# Interface variants of a nanobody against a bacterial PadR-family protein

The target is a bacterial transcription regulator, a PadR N-terminal domain-containing protein.

Target sequence: MKKADKNLLSGSTTLLVLSLLSSGDKYGYEMIAELEARSDHTFTLKEGTLYPILHTLEKDGAVKSYEKEAPTGRMRKYYRITRKGLRLLDEKKEEWVEFTHTVNAILAGTSPALA

Starting nanobody, numbered sequentially along its chain: AVQLQASGGGFVQPGGSLRLSCAASGFTFPYFEDNWFRQAPGKEREFVSEIDLLTGSTYYADSVKGRFTISRDNSKNTVYLQMNSLRAEDTATYYCAKLFLDVRRSTTFLYWGQGTQVTVSS

This is the structural model for those sequences.
Amino acid sequence: MKKADKNLLSGSTTLLVLSLLSSGDKYGYEMIAELEARSDHTFTLKEGTLYPILHTLEKDGAVKSYEKEAPTGRMRKYYRITRKGLRLLDEKKEEWVEFTHTVNAILAGTSPALA
Amino acid sequence: AVQLQASGGGFVQPGGSLRLSCAASGFTFPYFEDNWFRQAPGKEREFVSEIDLLTGSTYYADSVKGRFTISRDNSKNTVYLQMNSLRAEDTATYYCAKLFLDVRRSTTFLYWGQGTQVTVSS
């Protein structure tokens, strides 16, 4: 099974984490599992990548954490996106759109100067 | 149809061992955790053990830690619970369960298997 190029995907990891949380509160492993499933197993988010991002987002007020019983009854640390986090998500989406537009223009031989 | 079948229960004396297994078939949703639960007569269902499919991490209730071991054979889509040093308080119906992901809704749900009886008595 092919894996996505890590360098190509790494710049968007914060965007992906915020996007996962925008659909509801999740614990860390749940976010890893959902991204694996959504990417049809081409992107594996590692705990060593995920938790530092969550820590930074929490320090910045973009997410909050709390303890809650998972459906299995085990206590887990859940993350919730805040109002500030939702604004950051929108900003990251806009940056991504502009970035991909610029890259596509360069690949097609069209000047990105109009952007 | 989705089927989760737990097996391997029985009668055993204190200090004995049993190995439970749970085979799965018919799933259309991805799942990412395998779990064991138990329910003794007159008590609420309680968590026993979990294995996370993507990381391989395992977790245990304090009451069974050091005595029970969860494992998985991915080629057979089967999860196991090795129960050692069994005690009377381990007497219960044991259930396997899987935590599924509904990707379209970004939600999870727990699906329960049929249980197997474990009785620890002299």

All structures and outcomes here are computed predictions, and none rests on a binding measurement.

## CDR1 and CDR2 at the target helix, CDR3 alongside

The first variant pairs L54E in CDR2 with S106N in CDR3. Binder L54 lies against target Y29, I32, A33 and E36, while S106 hydrogen-bonds to target S23, K26 and E34. The modelled interface deteriorates sharply, and no reliable binding mode emerges. Glutamate probably suits neither the nonpolar patch nor its acidic neighbour E36, although either swap could be responsible.

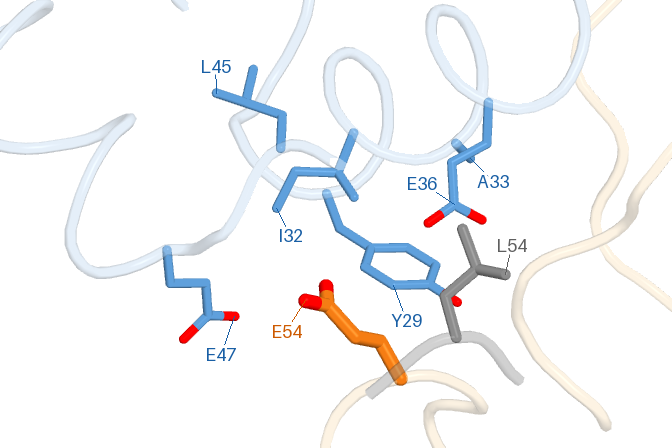
L54E near target Y29, I32, A33 and E36, with the old side chain gray, the new one orange and target residues blue. The close-ups each come from a single predicted structure, whose polar contacts are dashed; the text counts only contacts that most of the models share.

L54I, again made in the starting design, changes only the shape of the side chain on that patch. The variant is expected to be a weaker binder. Isoleucine keeps the same partners and the backbone hydrogen bond to target Y29, so the contacts do not explain the loss. Branching nearer the backbone may fit less comfortably.

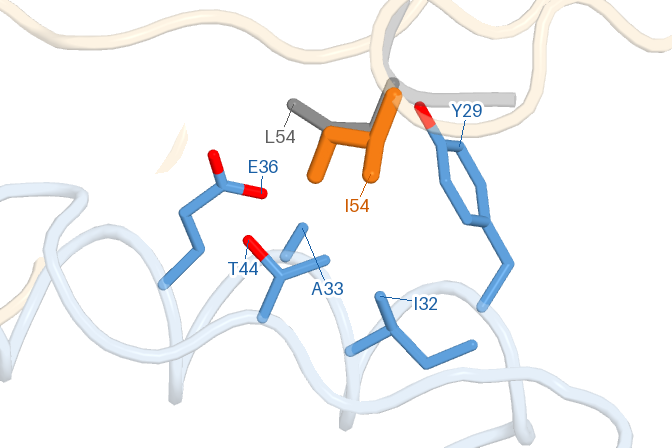
L54I beside target Y29, I32, A33 and E36.

F32I replaces a CDR1 ring that touches target Y29, E30 and A33. The modelled interface improves, and this variant becomes the parent. Binder I32 releases E30 but keeps the other contacts, including a backbone hydrogen bond to Y29. Elsewhere, binder E50 gains a hydrogen bond to target T72 and S106 loses its bond to S23, suggesting that the smaller side chain lets the nanobody settle differently.

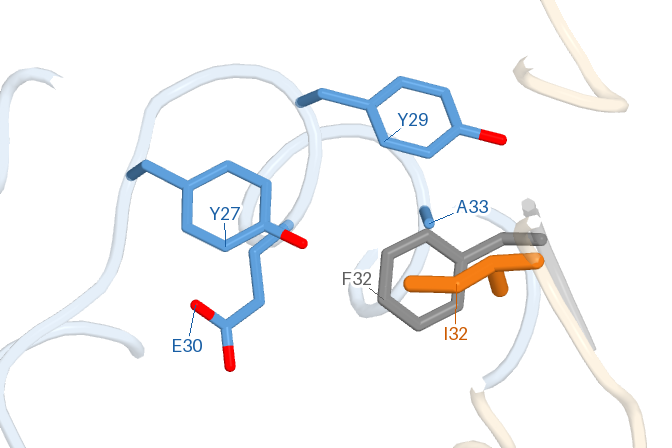
F32I with target Y27, Y29, E30 and A33.

## The target loop at T72 and the CDR3 contacts

N35E and S106R alter an asparagine resting on target T72 and the serine bonded to target K26 and E34. A much weaker binder is expected, and both swaps are dropped. The variant cannot be placed with confidence. Arginine may be too long for the serine's site, or repelled by K26, but its effect is not isolated.

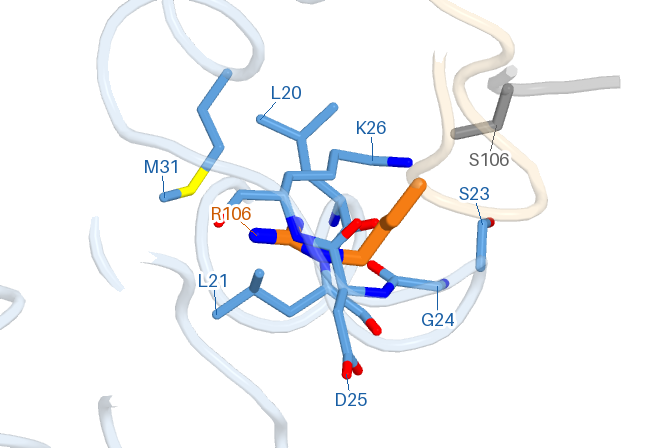
S106R laid onto the parent's pose, near target S23, D25 and K26.

N35E is next combined with V103Q, which replaces a valine lying against target R38. The modelled interface deteriorates severely, leaving no dependable pose. The shared swap casts suspicion on a charge beside target T72, though N35E is never tested alone.

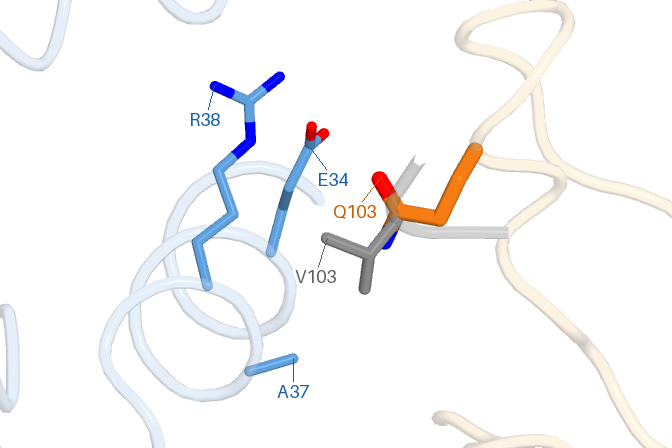
V103Q laid onto the parent's pose, near target E34, A37 and R38.

## Around target Y29 and E30

T55I replaces a CDR2 threonine that touches target Y29. Predicted binding is essentially unchanged, so the parent stays. Isoleucine keeps Y29 and also reaches target E47, but a nonpolar contact with a charged residue may offer little.

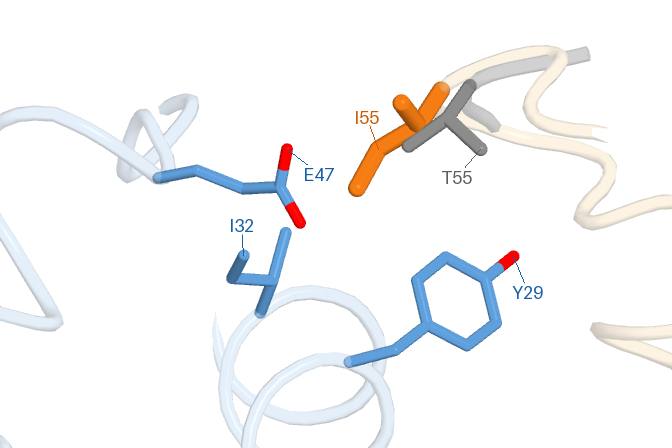
T55I with target Y29, I32 and E47.

I32F restores the CDR1 ring while L53G removes a CDR2 side chain; both parent residues hydrogen-bond to target Y29 through the backbone. This variant is expected to bind far more weakly. No convincing pose is found. Phenylalanine is already the less favored residue at 32, and glycine may additionally loosen the loop that holds Y29.

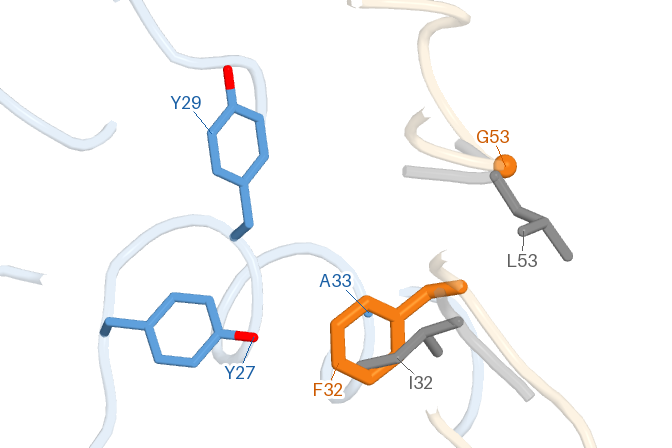
I32F and L53G around target Y27, Y29 and A33.

D52L and T108V replace an aspartate against target Y29 and a threonine against target E30. The modelled interface improves, and both swaps pass into the parent. L52 still touches Y29, and V108 adds target P71 to its E30 contact, although binder E50 loses its bond to T72 and V103 leaves R38. Leucine may suit the aromatic ring better than a carboxylate, and valine may suit the proline, but their contributions cannot be separated.

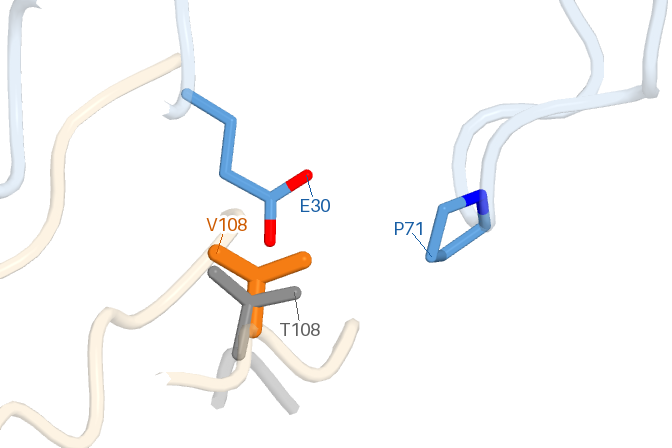
T108V with target E30 and P71.

L52F enlarges the leucine on target Y29, and S106N lengthens the serine bonded to target K26 and E34. The result is expected to be a far weaker binder, with no trustworthy pose. Crowding at either site is plausible. Every variant that replaces S106 fares badly, but each also carries another swap.

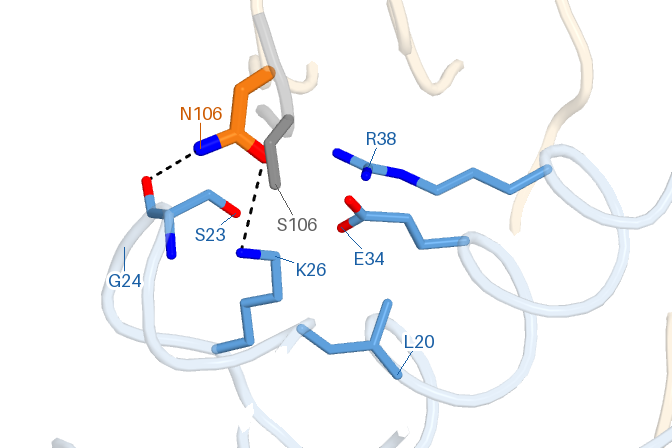
S106N near target S23, K26, E34 and R38.

L52Y comes with L101E, changing leucines that contact target Y29 and E34, respectively. The modelled interface deteriorates greatly, and the nanobody's placement becomes uncertain. E101 would put a negative charge beside E34, and tyrosine may be too bulky at 52.

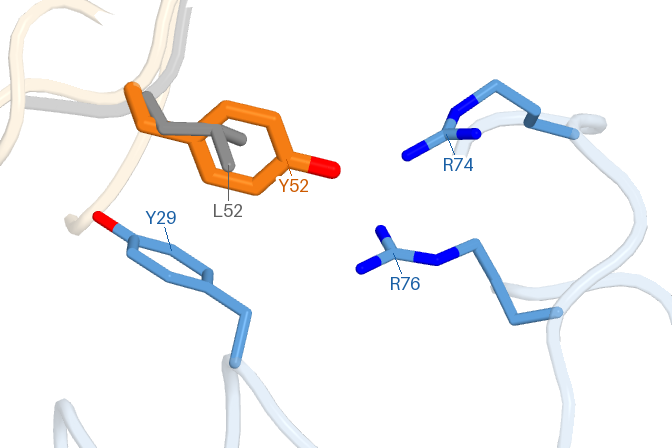
L52Y laid onto the parent's pose, near target Y29, R74 and R76.

L54Y puts a ring in place of the leucine covering target Y29, I32, A33 and E36. Expected binding stays about level, and the parent keeps leucine. Tyrosine preserves the backbone bond to Y29 and trades target I32 for H41, apparently an even exchange. Size alone therefore does not seem to limit this position.

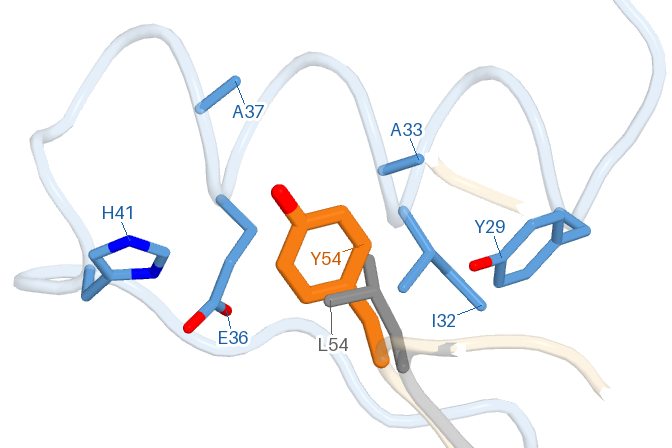
L54Y among target Y29, I32, A33, E36 and H41.

L52W and V108Y enlarge the leucine on target Y29 and the valine on target E30 and P71. A much weaker binder is predicted. Both rings keep those partners, W52 and binder S57 reach target E47, and Y108 hydrogen-bonds to E30. However, binder E33 and S106 lose hydrogen bonds to target Y27 and K26, and N35 leaves target T72. The added bulk may shift the nanobody away from more valuable contacts.

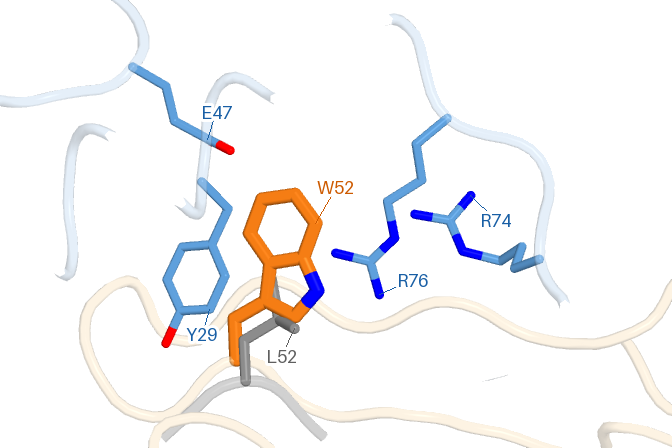
L52W with target Y29, E47, R74 and R76.

L53V changes a residue whose backbone bonds to target Y29, and S57D changes one with no consistent target contact. This variant is expected to be a stronger binder and becomes the parent. V53 keeps the backbone bond, while D57 sits near the like charge of target E47, normally an unfavorable arrangement. The contacts do not account for the gain; an effect on CDR2 shape is possible.

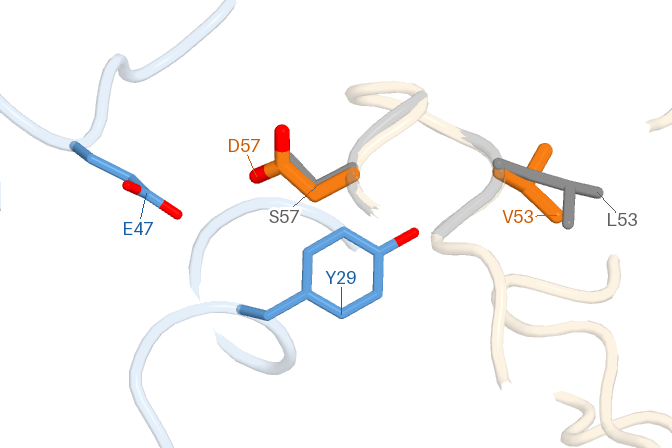
L53V and S57D with target Y29 and E47.

## Around target Y27 and P71

L99V shortens a CDR3 leucine that rests on target P71. The modelled interface is about as good as before, and the swap is not kept. V99 only grazes target Y27 and T72, and binder N35 loses its T72 contact, which suggests that these particular contacts contribute modestly.

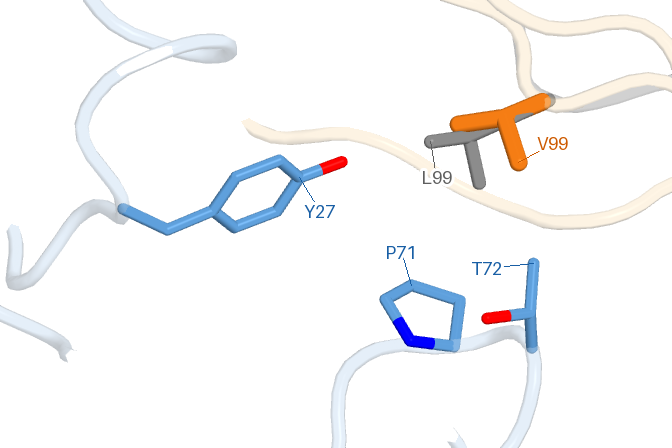
L99V near target Y27, P71 and T72.

E33S removes a CDR1 glutamate that hydrogen-bonds to target Y27, lies against Y29 and forms a salt bridge with R76. The modelled interface deteriorates. Serine makes no lasting target contact, probably because it lacks both the reach and the charge. Binder N35 and E50 also lose packing against target T72 and R74, respectively, although L99 picks up T72.

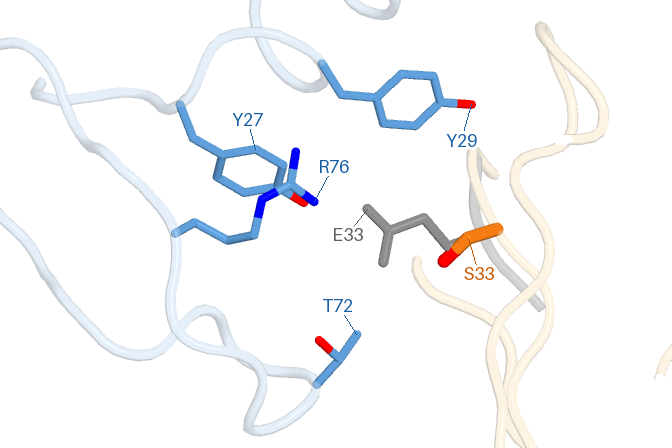
E33S with target Y27, Y29, T72 and R76.

I32F and V108S replace the isoleucine on target Y29 and A33 and the valine on target E30 and P71. Binding is expected to be much weaker, so the parent stands. F32 regains its E30 contact, while S108 hydrogen-bonds to E30 but gives up the valine's packing. The less favored ring and the lost nonpolar contact may both contribute.

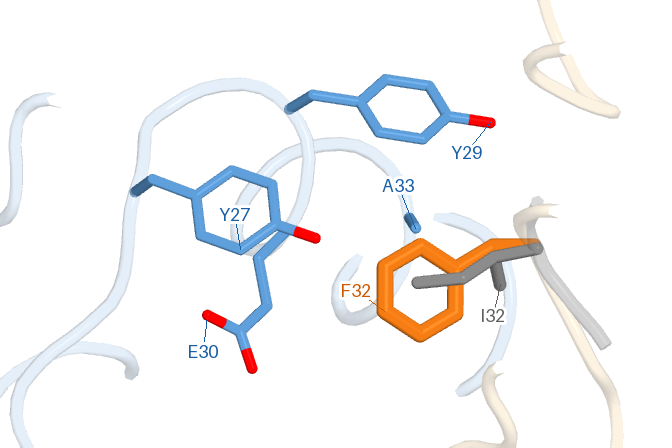
I32F beside target Y27, Y29, E30 and A33.

## The whole interface

The best design carries F32I, D52L, L53V, S57D and T108V. It is expected to be a far stronger binder than the starting nanobody, and its interface is modelled with moderate confidence.

Best design: AVQLQASGGGFVQPGGSLRLSCAASGFTFPYIEDNWFRQAPGKEREFVSEILVLTGDTYYADSVKGRFTISRDNSKNTVYLQMNSLRAEDTATYYCAKLFLDVRRSTVFLYWGQGTQVTVSS

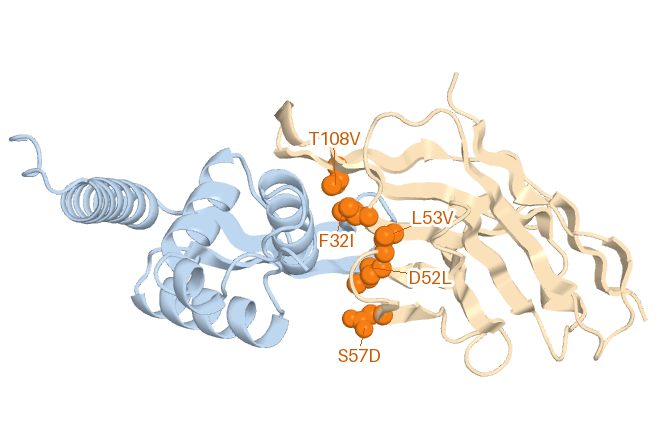
The whole complex, with the target pale blue, the binder pale orange and side chains that differ from the start as orange spheres.

The predictions favor a binder that surrounds target Y29 with medium-sized aliphatic residues: I32, L52, V53 and L54, with backbone hydrogen bonds from positions 32, 53 and 54. Isoleucine is preferred to phenylalanine at 32, whereas 54 accepts leucine or tyrosine more readily than isoleucine.

Around this core, the favored design pairs binder E33 and E50 with target R76 and R74, and the value of E33 is supported by a single swap. In CDR3, it uses a small polar S106 against target K26 and E34 and a compact nonpolar V108 against E30 and P71. Positions 55 and 99 tolerate the aliphatic swaps tried.

The predictions disfavor serine at 33 and, on the less certain evidence of paired swaps, rings at 52, glycine at 53, glutamate at 35, 54 or 101, larger residues at 106, and serine or tyrosine at 108. Overall, they favor side chains that preserve the existing polar contacts over bulkier ones that merely touch more of the target.